The target is an alpha/beta hydrolase from Bacillales.

Target sequence: MVRIVQPKPLYLKGKSKAVLLLHSFTSTNRDVKKLSQFLNEHEFSCYAPIYKGHGMAPEELAFTGITDWWESVEEGYKFLKNKYSEVAVIGISLGGIFALNVGQCLST

Starting nanobody, numbered sequentially along its chain: QVQLVESGGGSVQAGGSLRLSCAASGSDTTILVAGWYRQAPGKQRELVAAITISGMANYADFVKGRFTISRDNAKNTVYLQMNSLKPEDTAVYYCKALILDLNAPNLLNEYWGQGTQVTVSS

Backbone model:
């Protein structure tokens, strides 16, 4: 039996301004690791979630949908918003669509 | 070839102002994040300010309130407006950026500028 190491959300602490980084469909937060590290080097706090079902066996992804993935995004945004004075969102591909949706639906 | 081209350095008396510019060359390039660093003689290079593609900025504690980082995405350029300059601000100022280059094999690459001298006389 091959064991799959479950990937973890990436959280890098910096100063009071934070960035939520959103990965692409079927990928993980590895897509945004270099950007997260560069931002953190420049003293931004960074959080990059992994969407529900991503980074696991293919059948686990198949049992999830866009609503499950959005829940991961929403939780990440609320997590940062509760801790930091300013939160920006940067996303790749599907993560870019989610970033636009955060701006429209969650930011106030 | 992507290059960061710095300009705006020079000599100024204490209390004066300078505006540094850092422009990324090349079509299909985007500065995702950029920072200004400085290095005075005999000192370590230190972060001065940084800005994201969305315009969110960070500042080192020593320069907050006197310097403003900004960007013009249409010109692919980042600026550092330096006001109320002090002799202690004398240094070589460097631009560093993470650039998305759609023509590059790795897409995301880090670049340094060559530096521009800022000299503040008392």
């Amino acid at each position: 039996m091959v064991r799959i190491v479950q990937p973890k959300p990436l959280y890098l602490k910096g100063k009071s301004k934070a960035v939520l980084l959103l990965h692409s469909f079927t990928s993980t937060n590895r897509d945004v690791k270099k950007l997260s590290q560069f931002l953190n080097e420049h003293e931004f706090s960074c959080y990059a979630p992994i969407y529900k079902g991503h980074g696991m066996a293919p059948e686990e992804l198949a049992f999830t949908g866009i609503t499950d993935w959005w829940e991961s995004v929403e939780e990440g945004y609320k997590f940062l918003k509760n801790k930091y004075s300013e939160v920006a969102v940067i996303g790749i591909s599907l993560g870019g669509i989610f970033a636009l949706n955060v701006g429209q639906c969650l930011s106030t | 070839q992507v290059q960061l081209v710095e300009s705006g350095g020079g000599s100024v008396q204490a209390g004066g102002s300078l505006r540094l510019s850092c422009a990324a060359s090349g079509s299909d390039t985007t500065i995702l994040v950029a920072g200004w660093y400085r290095q005075a003689p005999g000192k370590q290079r230190e972060l001065v300010a940084a800005i994201t593609i969305s315009g969110m900025a960070n500042y080192a504690d020593f320069v907050k309130g006197r310097f403003t980082i900004s960007r013009d995405n249409a010109k692919n350029t980042v600026y550092l407006q330096m006001n109320s300059l002090k002799p202690e601000d004398t240094a070589v100022y460097y631009c560093k950026a993470l650039i998305l280059d759609l023509n590059a094999p790795n897409l995301l690459n880090e670049y340094w500028g060559q530096g521009t001298q800022v000299t503040v006389s008392s």

All structures and outcomes here are computed predictions, with no experiment to confirm them.

The first step combines S54G/L108M. The nanobody's Ser54, in CDR2, grazes target Ala88, while Leu108, in CDR3, makes a backbone hydrogen bond to target Lys34. The pair is predicted to be beneficial, and this design becomes the parent, the one that further substitutions build on. Gly54 makes no lasting contact, but Met108 keeps the bond and reaches target Ile92. That added hydrophobic contact may help, though neither substitution is tested alone.

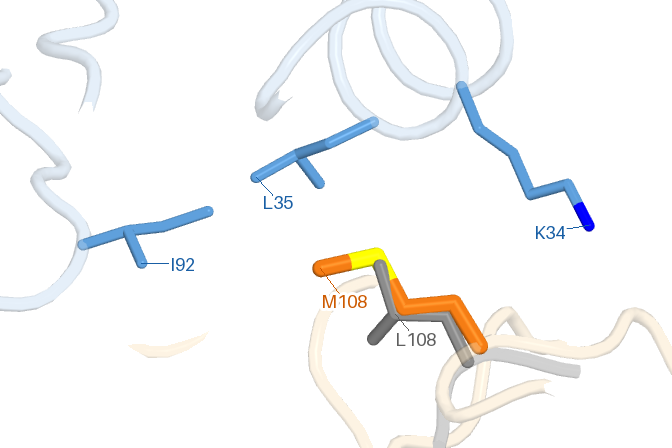
L108M beside target Lys34, Leu35 and Ile92, with the old side chain gray, the new one orange and target residues blue. Only one of the repeated predictions is pictured each time, with dashes for its possible hydrogen bonds; the text goes by what most predictions agree on, which may be fewer bonds.

Next comes L98S, at a CDR3 leucine resting against target Lys34, Leu35 and Phe38. The variant is predicted to bind far more weakly than the parent, and no reliable complex emerges. Serine is probably too short and polar to cover this largely hydrophobic face of the helix.

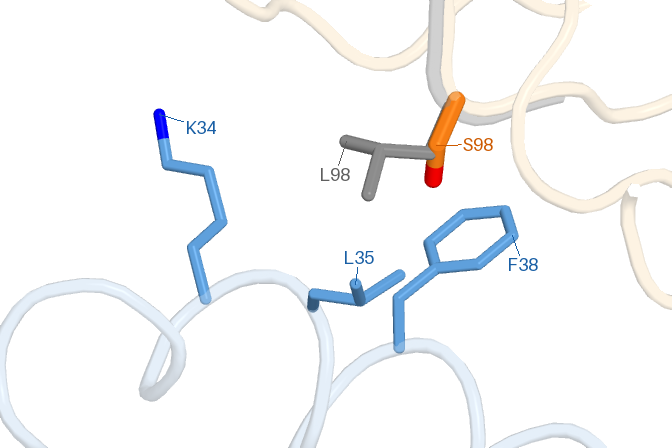
L98S overlaid on the parent's pose, with target Lys34, Leu35 and Phe38.

M56D/M108D replaces two methionines. Met56, in CDR2, lies against target Lys17, Phe44, Glu86 and Ala88, while Met108 contacts target Lys34 and Ile92. This step is expected to reduce affinity sharply, and the binding mode becomes uncertain. Either aspartate could be costly to bury, and Asp56 might also repel target Glu86.

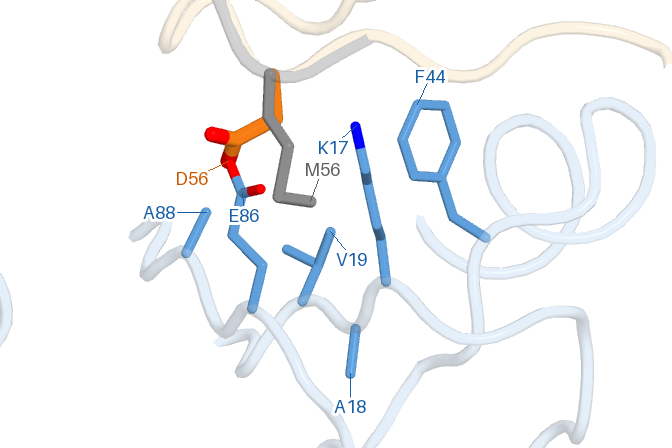
M56D overlaid on the parent's pose, near target Lys17, Phe44, Glu86 and Ala88.

G35I/T52D/E110F changes one residue in each CDR. Gly35 brushes target His42, Thr52 leans on target Phe44, and Glu110 meets target Phe38 close to the like-charged Glu41. The combination is predicted to be strongly deleterious, with no dependable placement on the target. Crowding at 35 or a buried charge at 52 could outweigh any relief of repulsion at 110.

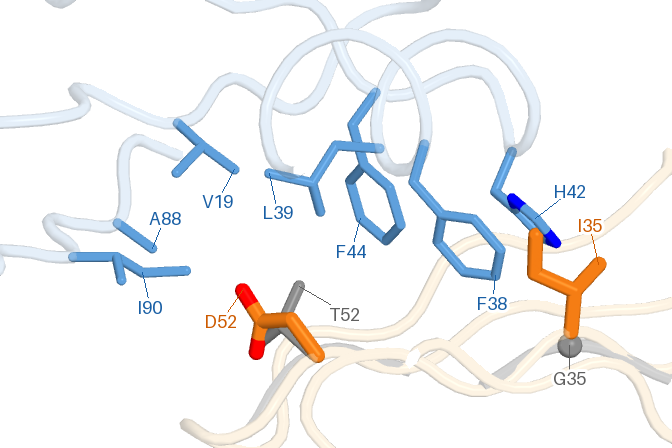
T52D and G35I overlaid on the parent's pose, near target Phe38, His42 and Phe44.

V33P alters a CDR1 valine that contacts target Phe38 and Leu39. Much weaker binding is predicted, and the complex is poorly defined. Proline lacks a backbone NH and restricts the chain's geometry, so it may distort this part of the binding surface.

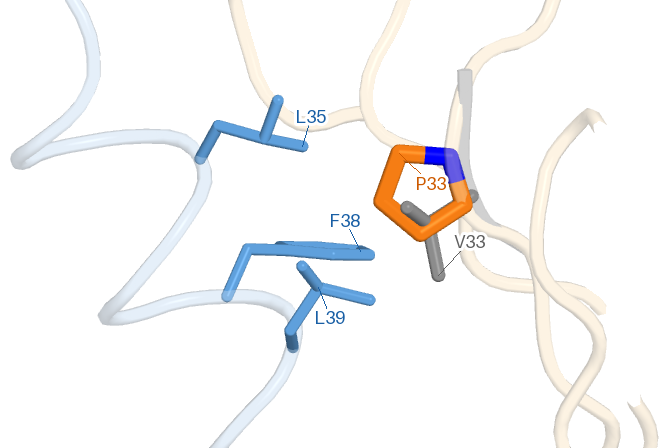
V33P overlaid on the parent's pose, with target Leu35, Phe38 and Leu39.

In G35P/T52Y/A97D, the main contact at stake is Thr52 against target Phe44. Gly35 and CDR3's Ala97 only skim target His42 and Phe38, respectively. The set is expected to reduce affinity greatly and yields no trustworthy pose. Backbone strain, aromatic bulk and a new charge are all possible causes.

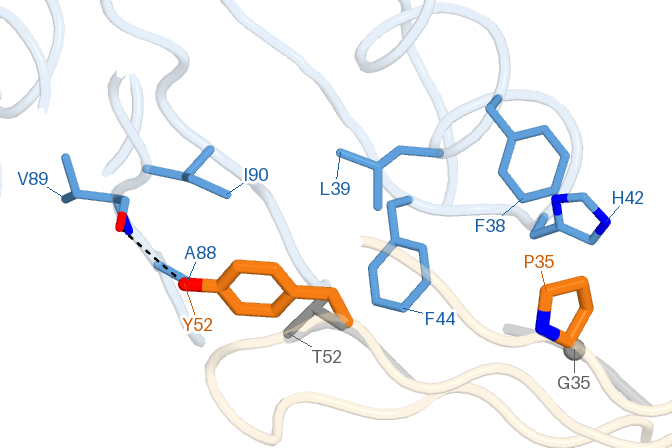
T52Y and G35P near target Phe38, His42, Phe44 and Ile90.

T52V exchanges the hydroxyl of that same threonine, beside target Phe44, for a methyl group. The variant is predicted to bind more tightly and becomes the parent. Val52 keeps the Phe44 contact, and the nanobody's Met56 now also touches target Val87. Valine has nearly the shape of threonine, so the gain likely comes from a better chemical match to nonpolar surroundings.

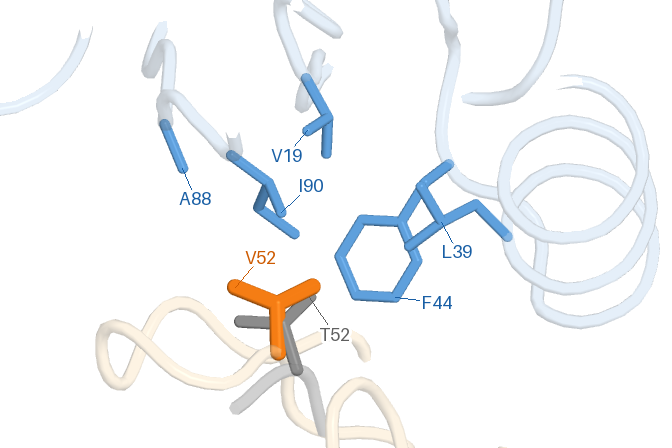
T52V among target Val19, Leu39, Phe44, Ala88 and Ile90.

V33I/M56W enlarges two hydrophobic residues: Val33, on target Phe38 and Leu39, and Met56, among target Lys17, Phe44, Glu86, Val87 and Ala88. This is predicted to be highly deleterious, leaving no convincing complex. One or both sites may lack room for a larger side chain.

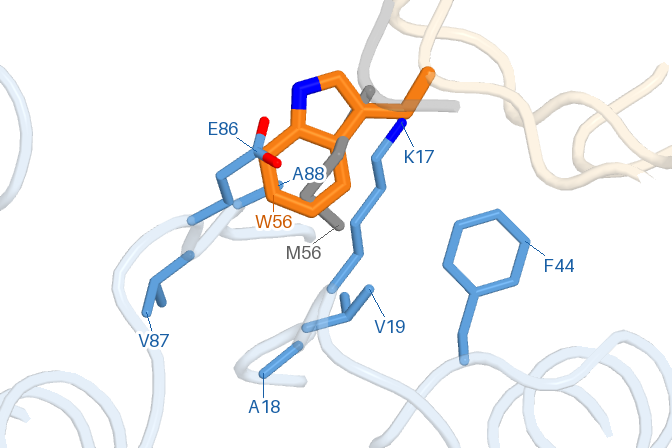
M56W near target Lys17, Phe44, Glu86, Val87 and Ala88.

The next step is L32I/N58L/E110Y. In the parent, CDR1's Leu32 touches target Leu35, and Glu110 touches target Phe38. CDR2's Asn58 rests on target Phe44 and hydrogen bonds to the target backbone at His42 and Glu43. Affinity is expected to fall steeply, and the nanobody cannot be placed with confidence. Leucine cannot make asparagine's side-chain hydrogen bonds, a plausible cause, although the other substitutions may contribute.

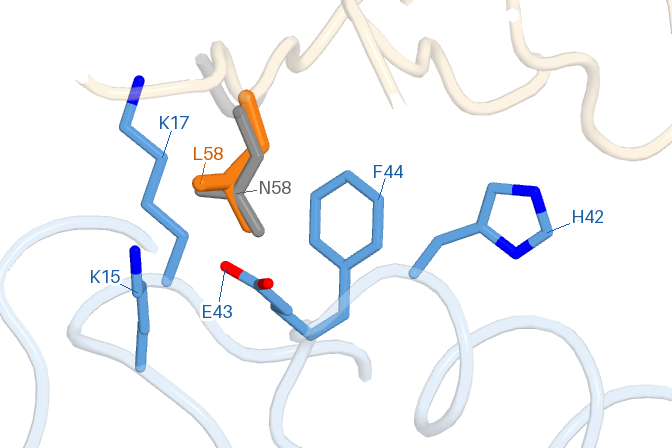
N58L beside target His42, Glu43 and Phe44.

A57S/I99V/M108I spans CDR2 and CDR3. Ala57 has a backbone hydrogen bond to target Lys17, Ile99 has no stable target contact, and Met108 engages target Lys34 and Ile92. Together the substitutions are expected to enhance affinity, and all three pass into the parent. Both backbone bonds persist, Val99 stays off the target, and Ile108 adds target Leu35 to its contacts, perhaps because its branched shape fits more snugly. The wider interface shifts too: framework Tyr37 and Leu47 pick up target Glu41, while a few contacts lapse, including Ile53 with target Ile90.

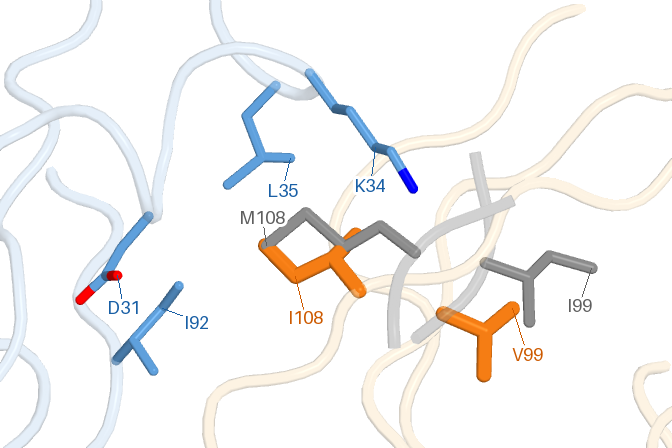
M108I and I99V with target Asp31, Lys34, Leu35 and Ile92.

L98V shortens the leucine lying across target Lys34, Leu35 and Phe38. The result is predicted to bind more weakly. Val98 retains Leu35 and Phe38 but loses Lys34, and the nanobody's Ile108 slips off target Leu35. Taken with the larger penalty for serine, this suggests that position 98 needs reach as well as hydrophobicity.

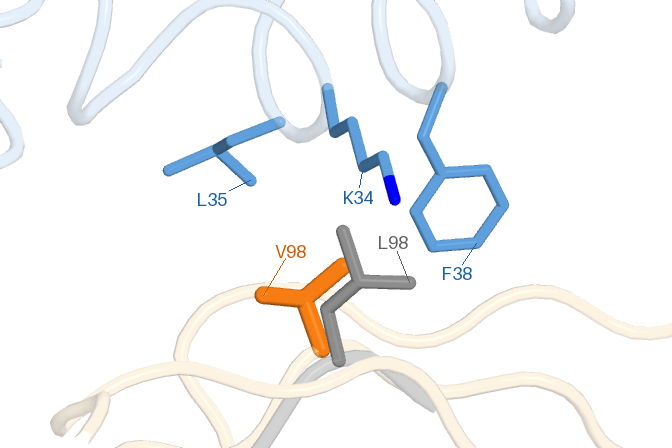
L98V against target Lys34, Leu35 and Phe38.

With S57A/N106D/E110A, the affected residues are Ser57, backbone bonded to target Lys17, CDR3's Asn106, which grazes target Ser24, Ile92 and Ser93, and Glu110, by now without a regular target partner. The step is predicted to be neutral, so the parent stays. Contacts at these positions are unchanged. The nanobody's Lys96 loses its salt bridge to target Glu41, so that pairing may be dispensable, or its loss offset.

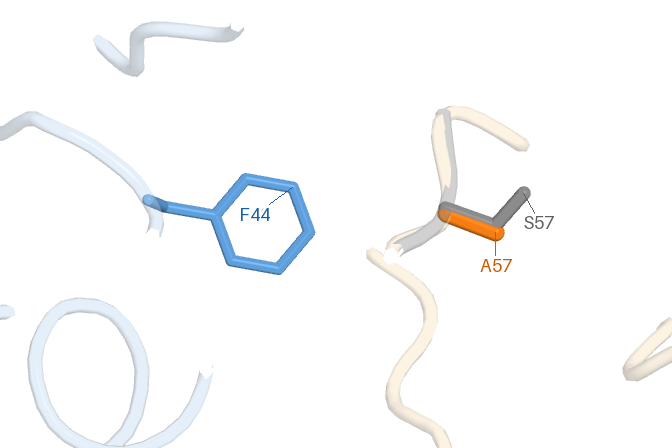
S57A with target Phe44.

L32V/A34V/I53Y changes Leu32, which sits on target Leu35, along with CDR1's Ala34 and CDR2's Ile53, in glancing contact with target Phe38 and Ile90, respectively. The prediction is that this is deleterious. Val32 keeps target Leu35 and adds Ile90, but Val34 and Tyr53 find no stable partner. Elsewhere, Ala50 leaves target Phe38 and the Lys96 salt bridge breaks as other contacts form. These mixed changes offer no clear explanation.

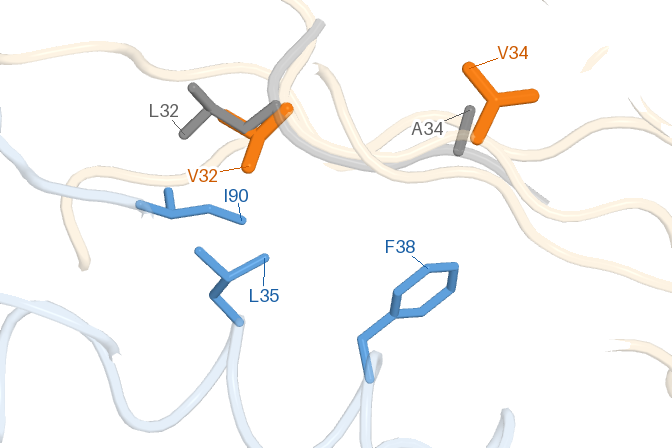
L32V and A34V near target Leu35, Phe38 and Ile90.

G35E adds a side chain where the nanobody's glycine lightly touches target Phe38 and His42. A large reduction in affinity is expected, with no credible bound arrangement. The space is probably too tight for glutamate, or too buried for its charge.

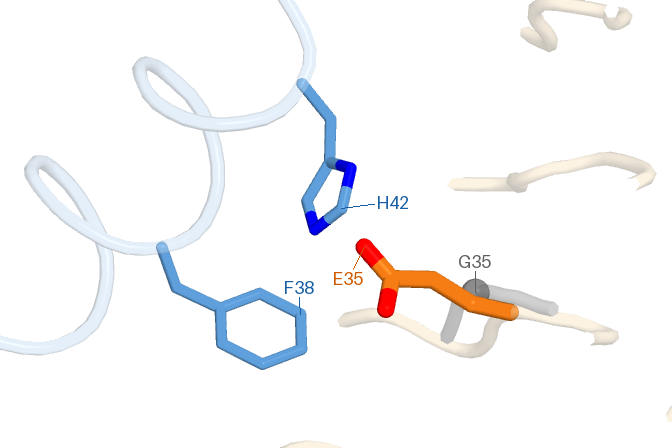
G35E beside target Phe38 and His42.

L32F/V33N alters CDR1 neighbors that both contact target Leu35, with Val33 also reaching target Phe38 and Leu39. The design is predicted to bind much more weakly, and its pose is unresolved. Asparagine would put a polar amide into a hydrophobic patch, and phenylalanine may crowd it.

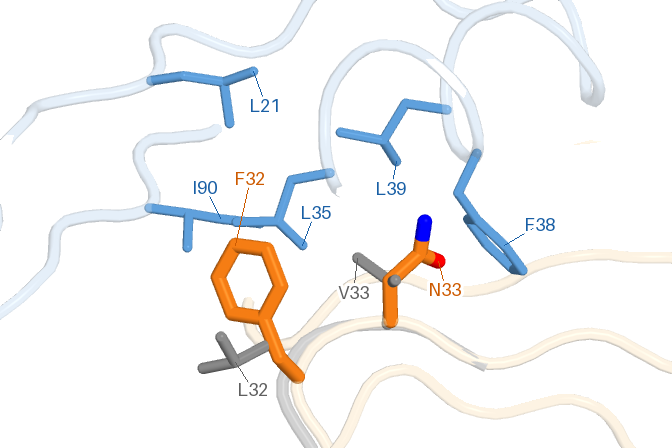
V33N and L32F overlaid on the parent's pose, near target Leu35, Phe38 and Leu39.

S57A alone removes the hydroxyl from the residue bonded to target Lys17. Predicted affinity is essentially unchanged, and the parent is retained. Ala57 makes the same backbone bond, which needs no hydroxyl. The earlier gain from A57S/I99V/M108I therefore probably arose in CDR3.

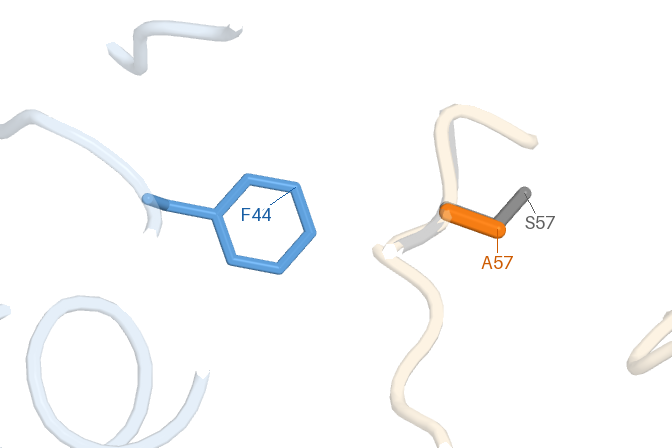
S57A shown alongside target Phe44.

G35S/N106D/I108V revisits Gly35, at the edge of target Phe38 and His42, Asn106, near target Ser24, Ile92 and Ser93, and Ile108, which engages target Lys34, Leu35 and Ile92. The combination is predicted to be severely deleterious, even though Ser35 gains a hydrogen bond to target His42. Asp106 merely brushes target Lys34, and Val108 keeps its backbone bond but loses both hydrophobic contacts. That lost packing is a plausible cause, though the three effects cannot be separated.

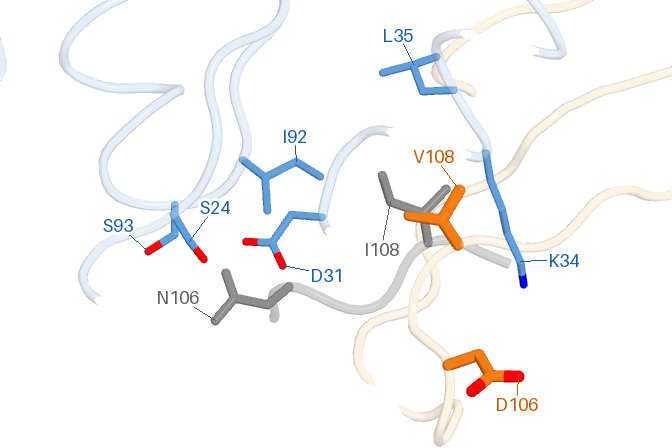
I108V and N106D near target Ser24, Lys34, Leu35 and Ile92.

The best design overall carries T52V/S54G/A57S/I99V/L108I. It is predicted to bind far more tightly than the starting nanobody, with moderate confidence in the modelled interface.

Final sequence: QVQLVESGGGSVQAGGSLRLSCAASGSDTTILVAGWYRQAPGKQRELVAAIVIGGMSNYADFVKGRFTISRDNAKNTVYLQMNSLKPEDTAVYYCKALVLDLNAPNLINEYWGQGTQVTVSS

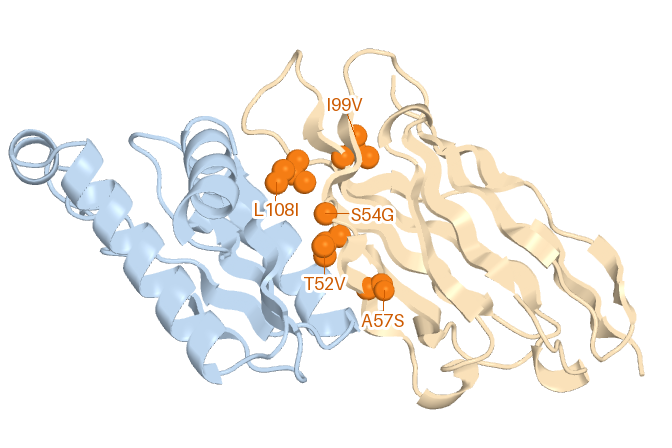
The final complex, with the target pale blue, the nanobody pale orange and side chains that differ from the start as orange spheres.

For this target, the predictions favor closely fitted aliphatic side chains over two neighboring patches. The nanobody's Leu32, Val33, Leu98 and Ile108 cover the target helix at Leu35, Phe38 and Leu39, extending to Ile92. Leucine is preferred to valine or serine at 98, and position 108 appears to need enough reach to touch Ile92. On the second patch, around target Phe44, Ala88 and Ile90, valine is preferred to threonine at 52, alongside the flexible Met56.

Polar contacts border these patches in the best model. The nanobody's Tyr37 hydrogen bonds to target Glu41 and His42, and its Asn58 to the His42 backbone, while positions 57 and 108 make backbone bonds to target Lys17 and Lys34. Its Asp61 and Lys96 form salt bridges with target Lys15 and Glu41. Alanine and serine serve about equally at 57.

The predictions favor keeping the nanobody's Gly35, and avoiding proline at 33 or a shorter side chain at 98. More tentatively, since the evidence comes from combined substitutions, they argue against charge or aromatic bulk at 52 and 56, aspartate or valine at 108, and replacing Leu32 or Asn58.